Q: What is the starting design, and how does it sit on its target?

A: It is an antibody Fv against a bacterial RelE/StbE family toxin, an mRNA interferase from a type II toxin-antitoxin system. All structures and effects here are predictions, with no binding measurements behind them.

Target: MQARWLRKALRNLEQAHDYIAKDDPEAAIRTALKIQVAVEQLVQFPLMGRVGRVKGTRELVIANTPYFVVYRLKDNTVEILRVLHTSRRYPD

Starting design: VH: QVQLQQSGAELSKPGASVKMSCKASGYLFTLYFMHWIKQRPGQGLEWIGYILPYNGQTEYNQNFKDKATLTADKSSSTAYMELSSLTSEDSAVYYCAREKLPGLYWGQGTTLTVSS VL: DIQLTQSPSSLAVSAGDNVTMSCKSSQSLLDTEDGDNDLAWYQQKPGQSPKLLIYWATNRDSGVPDRFTGSGSGTDFTLTISRVQVEDLAIYYCHQSYDPMTFGGGTKLEIK

This is the structural model for those sequences.
Amino acid sequence: MQARWLRKALRNLEQAHDYIAKDDPEAAIRTALKIQVAVEQLVQFPLMGRVGRVKGTRELVIANTPYFVVYRLKDNTVEILRVLHTSRRYPD
Amino acid sequence: QVQLQQSGAELSKPGASVKMSCKASGYLFTLYFMHWIKQRPGQGLEWIGYILPYNGQTEYNQNFKDKATLTADKSSSTAYMELSSLTSEDSAVYYCAREKLPGLYWGQGTTLTVSS
Amino acid sequence: DIQLTQSPSSLAVSAGDNVTMSCKSSQSLLDTEDGDNDLAWYQQKPGQSPKLLIYWATNRDSGVPDRFTGSGSGTDFTLTISRVQVEDLAIYYCHQSYDPMTFGGGTKLEIK
Repeated sequence: MQARWLRKALRNLEQAHDYIAKDDPEAAIRTALKIQVAVEQLVQFPLMGRVGRVKGTRELVIANTPYFVVYRLKDNTVEILRVLHTSRRYPD
Repeated sequence: QVQLQQSGAELSKPGASVKMSCKASGYLFTLYFMHWIKQRPGQGLEWIGYILPYNGQTEYNQNFKDKATLTADKSSSTAYMELSSLTSEDSAVYYCAREKLPGLYWGQGTTLTVSS
Repeated sequence: DIQLTQSPSSLAVSAGDNVTMSCKSSQSLLDTEDGDNDLAWYQQKPGQSPKLLIYWATNRDSGVPDRFTGSGSGTDFTLTISRVQVEDLAIYYCHQSYDPMTFGGGTKLEIK
């Protein structure tokens, strides 16, 4: 099982990092790393996220952050679709 | 301050391989895609591919799948590109560029000259 | 792949002129979820690396003079330079990162 970050998910991660970094650059780095580490856990335990709000997706809440990851399982790949703040409207 | 420092100019012979480097500083190297772009003298910009240094995820332009190999060393914050089976068509400036919203931020370029 | 076609390929103008150059995409670059167009404009002066001018079609990067204006959406995009300066001599590239990453062929701007 391998992880594949879609460009939108990495774009979401960059936006989250930049938002936090305005006030606290070290917290921004810590948050980004927590999200990346959690994605590593999904490679080993692909079903640890809950069934997602969008059909065919799953969601993993990232411990000690206000973020969750939207992902799907495709062949031998965990595809990372989105990184969203819990206050953001989703799916719309 | 973000910096991308590329390795020095290379002079190579046809049929050889070359490996050039791009050392990153001033940001979290593993967080962002690192792109490589080719520019032959007097020509436009041609995307080669990217690597995500965190896990080694890559994508390649179809035209470079058999030419370029992208790697990264997280401990040194350095991205690498190896070009194989060199021909005169590989003579160009090669840029690394990190993708950070709002766009790309480029290294200074590495000039490769392939001559007999 | 998404093709980007820039026009004109070159132009020469006098300092103080206004210039307009076009970038047309073979597919829409509008991300309907975010409302952003994934199109950027780069300036490459002789002997230098490309420098970001405009991101998301219309936003100037930090430090870019307000005489550089990006416009357009979907498939048709424009870079306008008002009151062209001698230091604007460069090749201008449009760039899309929607999928996969590609560049336009460039527009060379010369000052008479």

H: and L: mark the heavy and light chains, each numbered sequentially, and target residues have no prefix. The heavy chain covers the helix running from R7 to D18 and the strand at R4 and W5. Acidic residues in CDR-L1 meet K8, R11, R82 and R88.

Q: What happens with H:Y54->T and H:Q57->D?

A: In CDR-H2, H:Y54 rests on Q36 and hydrogen-bonds to E40, while H:Q57 lies against R4 and W5 and bonds to the W5 backbone. The mutant scores far below the starting design. It has no reliable placement, so the cause is uncertain, though both shorter side chains may fall short of their partners.

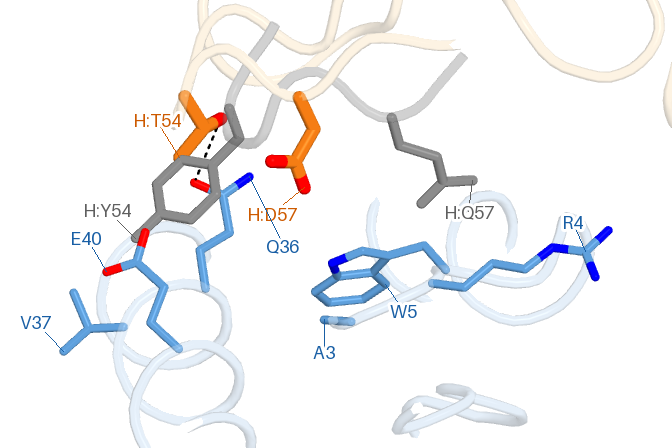
H:Y54->T and H:Q57->D near A3, R4, W5, Q36, V37 and E40, with old side chains gray, new ones orange and target residues blue. Dashes in these pictures mark polar contacts in a single prediction; the text goes by what most predictions agree on, which may be fewer bonds.

Q: And H:F33->W with L:D38->E?

A: H:F33 in CDR-H1 sits against R7 and L10, and L:D38 forms a salt bridge with R11. The predicted effect is neutral. Both replacements keep those contacts, suggesting room for a larger ring and a longer acid.

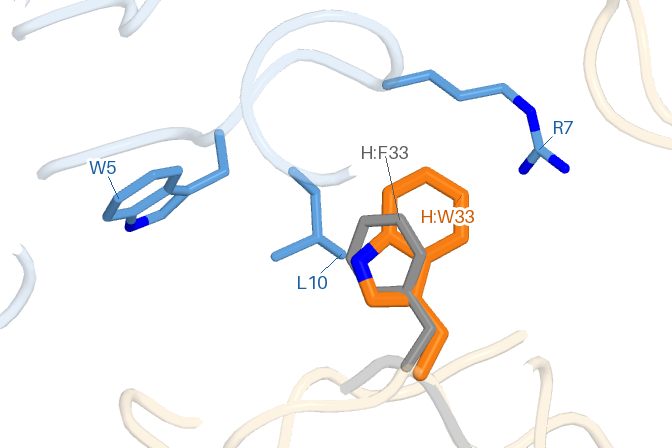
H:F33->W beside W5, R7 and L10.

Q: What does H:K100->R do?

A: This CDR-H3 lysine pairs with D18. The mutant scores level with the starting design. Arginine loses the salt bridge and only grazes E14, so that pairing may contribute little.

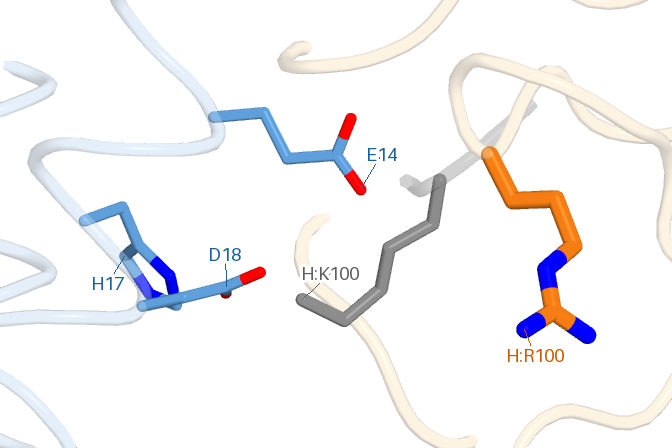
H:K100->R with E14, H17 and D18.

Q: How about H:Y50->F?

A: H:Y50 in CDR-H2 only brushes R4. Removing its hydroxyl makes no appreciable difference. Phenylalanine brushes R7 instead, and neither ring seems to contribute much at this stage.

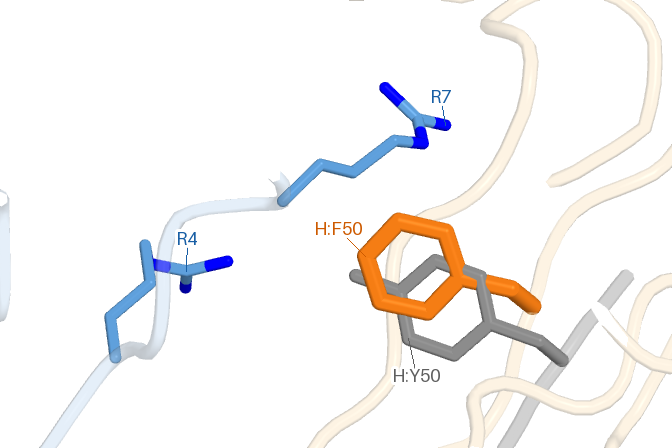
H:Y50->F near R4 and R7.

Q: What comes of H:Q57->Y and L:W56->Y?

A: H:Q57 holds the strand at R4 and W5, while L:W56 in CDR-L2 lightly touches R11 and Q15. The predicted effect is strongly negative. No dependable pose emerges. Losing the glutamine's backbone bond is a plausible cause, but neither mutation is isolated.

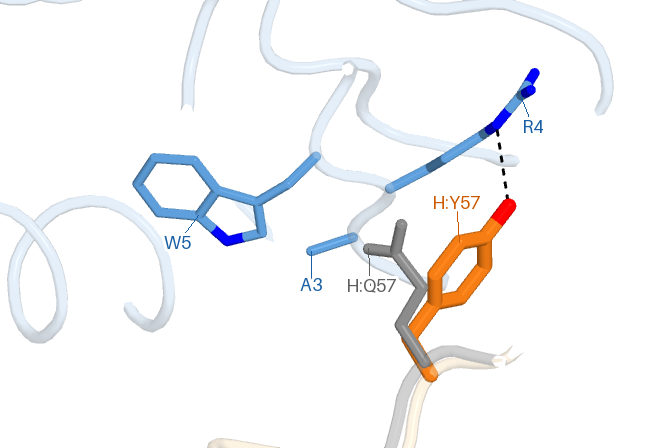
H:Q57->Y beside A3, R4 and W5.

Q: What about H:F33->K with L:D38->W?

A: These replace the ring against R7 and L10 and the acid paired with R11. This mutant scores below the starting design. Lysine still touches L10 but puts a positive charge near R7, and tryptophan lies on R11 without balancing its charge. CDR-H1 gains contacts at A32 and Q36, but the H:E59 bridge to R4 and the H:E99 bridge to R7 disappear. A poorer charge match probably contributes.

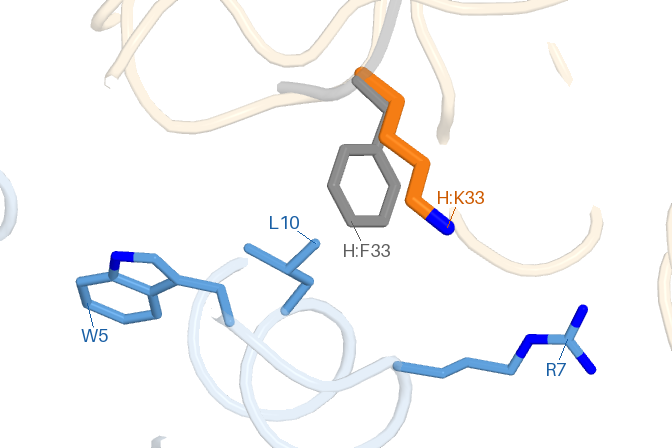
H:F33->K with W5, R7 and L10.

Q: How do H:L31->G, H:Y32->F and L:E33->G fare together?

A: H:L31 contacts L13 and H17, H:Y32 rests on E14, and L:E33 bridges K8 and R82. Their combined predicted effect is negative. The pose is too uncertain to read, although the glycines remove both a hydrophobic contact and a charge partner, and either could matter.

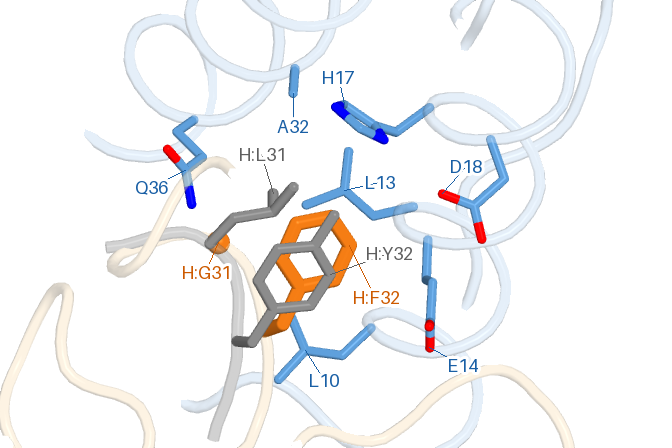
H:L31->G and H:Y32->F among L10, L13, E14, H17, D18, A32 and Q36.

Q: And H:L28->I with H:K100->G?

A: H:L28 in CDR-H1 hardly reaches the target's I29, and H:K100 pairs with D18. The mutant scores above the starting design, and both mutations carry forward as the running best. Isoleucine settles against I29, while glycine gives up the bridge and only skims E14. Closer hydrophobic packing or a more flexible CDR-H3 could explain the gain.

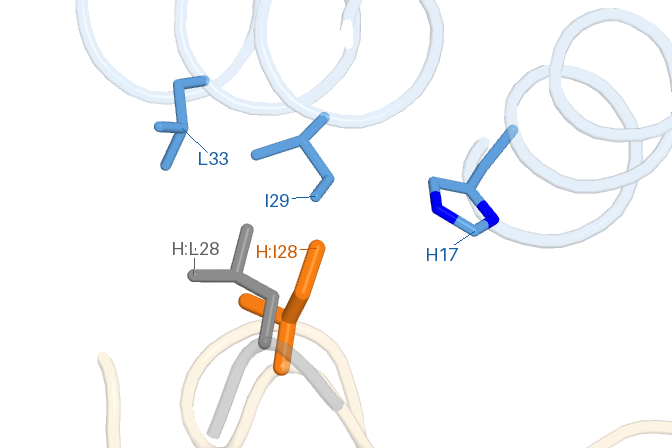
H:L28->I near H17, I29 and L33.

Q: What follows from L:D31->N?

A: L:D31 forms a salt bridge with K8. The mutant scores below the running best. Asparagine has a similar shape but makes only faint contact with K8, and a new hydrogen bond from L:S97 to R11 does not compensate. The negative charge appears to matter.

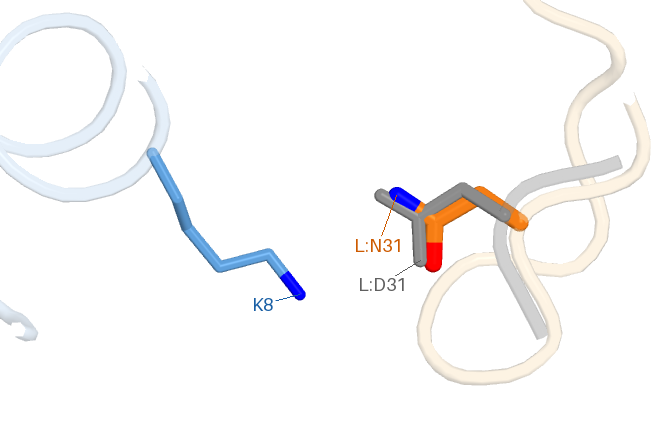
L:D31->N beside K8.

Q: What does H:L101->V change?

A: H:L101 in CDR-H3 lies across R11, E14 and Q15, and its backbone hydrogen-bonds to E14. The predicted effect is negligible, so leucine stays. Valine keeps that bond and the contacts with E14 and Q15, suggesting that touching R11 from here is dispensable.

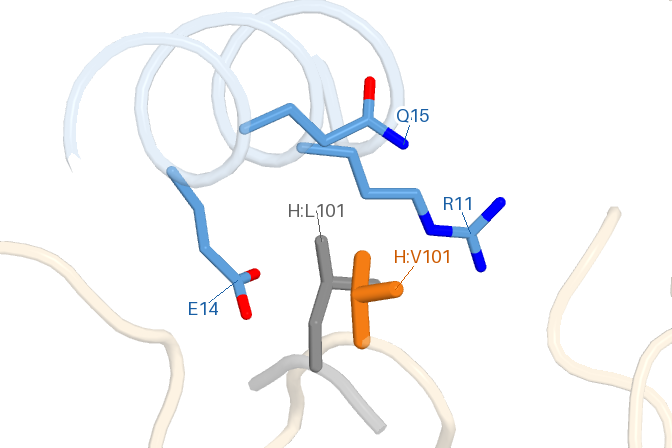
H:L101->V against R11, E14 and Q15.

Q: And H:L101->Y?

A: This replaces the same leucine on R11, E14 and Q15. Here the predicted effect is negative. Tyrosine loses the backbone bond and merely grazes E14 and D18, perhaps because its ring is too bulky to let the loop sit close.

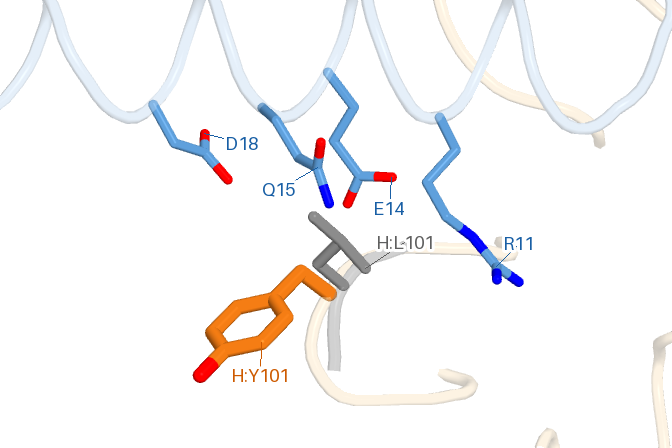
H:L101->Y with R11, E14, Q15 and D18.

Q: How does H:F33->M fare?

A: The phenylalanine covers R7 and L10. The mutant scores about even with the running best and is not kept. Methionine covers both too, so a ring seems optional. Elsewhere, H:L101 loses its hold on R11 and E14, possibly offset by new contacts from H:Y32 to D18, H:Y50 to R7 and L:S97 to R11.

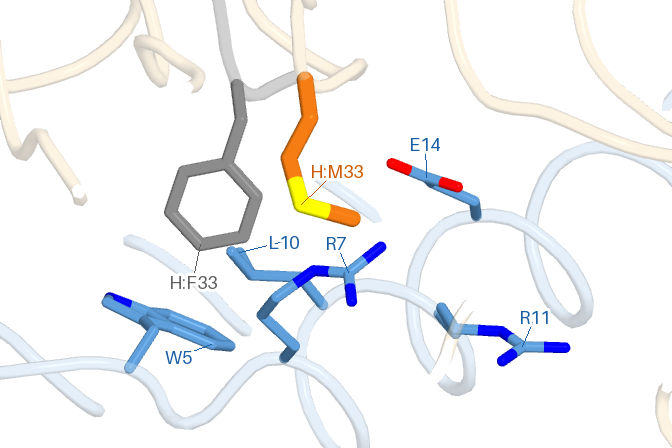
H:F33->M among W5, R7, L10, R11 and E14.

Q: What about H:Y54->L with L:S97->D?

A: H:Y54 contacts Q36 and E40, and the backbone of L:S97 in CDR-L3 bonds to R7. The pair scores below the running best. Leucine keeps Q36 but loses E40, while aspartate keeps the backbone bond and adds salt bridges to R7 and R11. The contacts leave the drop unexplained, though burying an acid can cost more than its bridges repay.

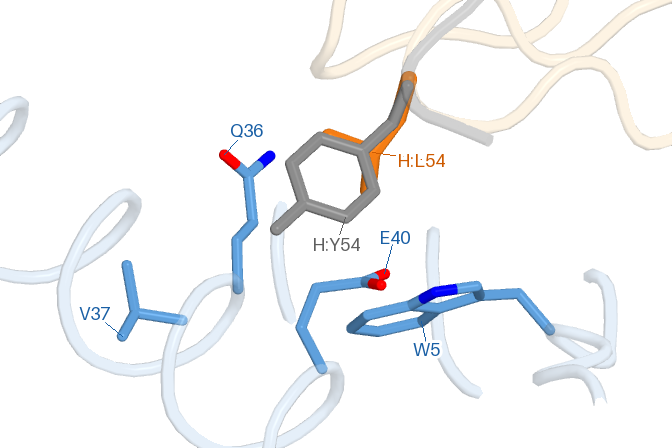
H:Y54->L near W5, Q36, V37 and E40.

Q: And H:Y32->I with H:Y54->S?

A: H:Y32 rests on E14, and H:Y54 spans Q36 and E40. The predicted effect is negative. Isoleucine still meets E14, and H:R98 gains a bridge to it, but serine scarcely reaches Q36. Lost packing at H:54 is one possible cause.

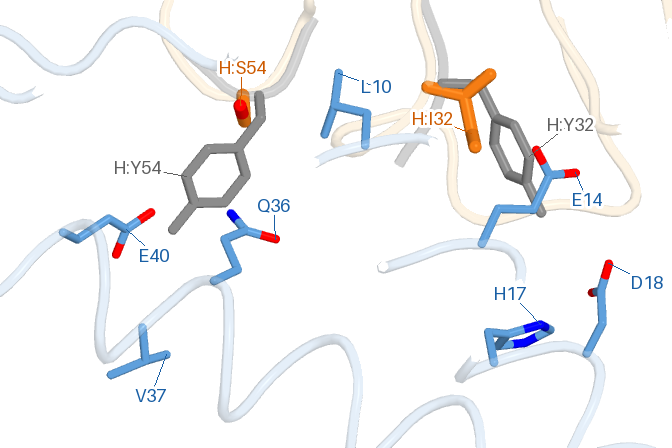
H:Y32->I and H:Y54->S with L10, E14, H17, D18, Q36, V37 and E40.

Q: What happens with H:Y32->H, H:L101->V and L:M101->F?

A: H:Y32 touches E14, H:L101 covers R11, E14 and Q15, and L:M101 in CDR-L3 just reaches R7. The mutant scores above the running best and replaces it, with all three mutations kept. Histidine stays on E14, valine keeps the backbone bond, and phenylalanine now lies against R7. Aromatic rings suit arginine's flat, charged end, which may help, but the credit cannot be divided.

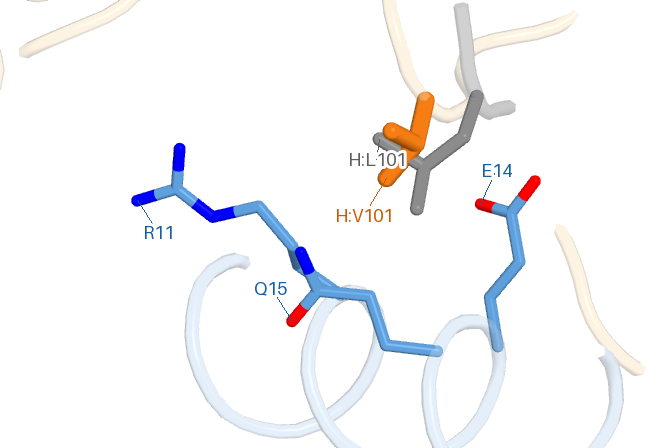
H:L101->V beside R11, E14 and Q15.

Q: What do H:L52->A and H:Q57->E do?

A: H:L52 in CDR-H2 nestles against W5 and L10, while H:Q57 touches R4 and bonds to the W5 backbone. This mutant scores far below the running best. Its placement is unreliable. Alanine may leave a hydrophobic gap, and glutamate lacks the amide's hydrogen-bond donor.

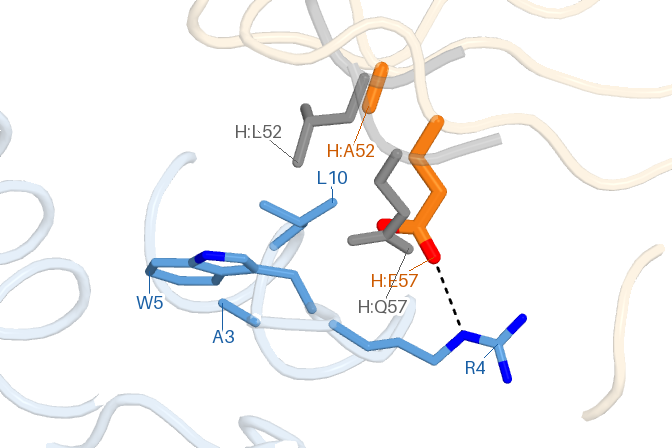
H:L52->A and H:Q57->E near A3, R4, W5 and L10.

Q: And H:Y54->L alone?

A: The tyrosine still rests on Q36 and bonds to E40. The predicted effect is positive, making this the running best. Leucine gives up E40 but contacts W5 as well as Q36, so hydrophobic packing seems to outweigh the lost bond. The earlier leucine mutant lacked that W5 contact, and its drop may reflect L:S97->D or the different background.

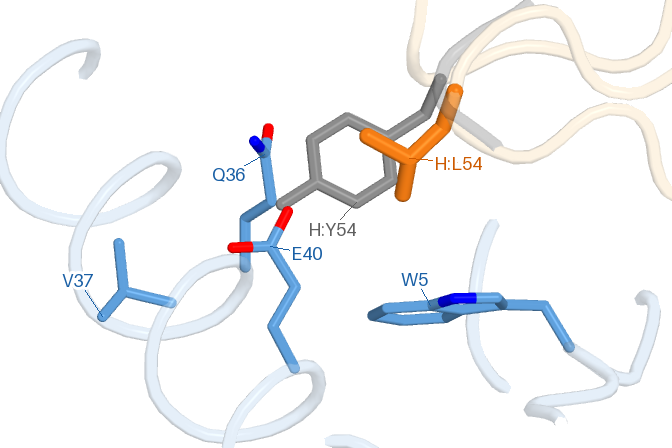
H:Y54->L against W5, Q36, V37 and E40.

Q: Which design is best overall?

A: The one carrying H:L28->I, H:Y32->H, H:Y54->L, H:K100->G, H:L101->V and L:M101->F. It scores far above the start, with a confidently predicted interface.

Final design: VH: QVQLQQSGAELSKPGASVKMSCKASGYIFTLHFMHWIKQRPGQGLEWIGYILPLNGQTEYNQNFKDKATLTADKSSSTAYMELSSLTSEDSAVYYCAREGVPGLYWGQGTTLTVSS VL: DIQLTQSPSSLAVSAGDNVTMSCKSSQSLLDTEDGDNDLAWYQQKPGQSPKLLIYWATNRDSGVPDRFTGSGSGTDFTLTISRVQVEDLAIYYCHQSYDPFTFGGGTKLEIK

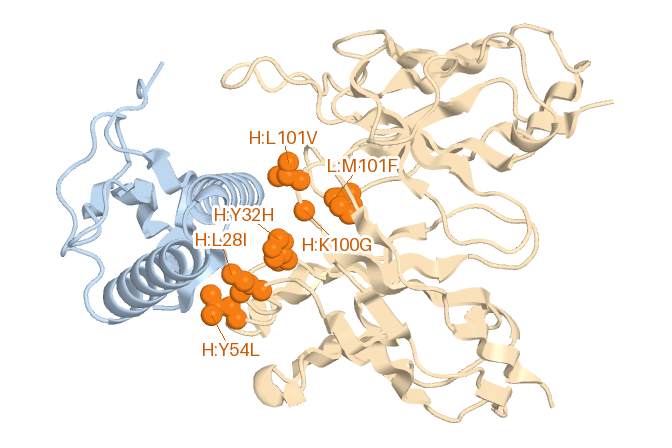
The whole final complex, with the target pale blue, the binder pale orange and side chains that differ from the start as orange spheres.

Q: What does this target want from a binder?

A: The predictions favor hydrophobic cover for W5 and L10, supplied by leucines at H:52 and H:54 and by phenylalanine at H:33, where tryptophan or methionine also fits. They favor glutamine at H:57 against the W5 backbone, since every mutant replacing it scores far lower, although each also carries another mutation.

The basic residues are best met by acids: H:E59 for R4, H:E99 for R7, L:D38 for R11, and L:D31, L:E33 and L:D34 for K8, R82 and R88. R7 also takes the ring of L:F101, and leucine or valine at H:101 keeps the backbone bond to E14. The bonds to D18 and E40 look dispensable.

The predictions argue against neutralizing L:D31 or putting tyrosine at H:101. Less directly, they disfavor a positive charge beside R7, an extra acid at L:97, and small side chains at H:31, H:52 or H:54.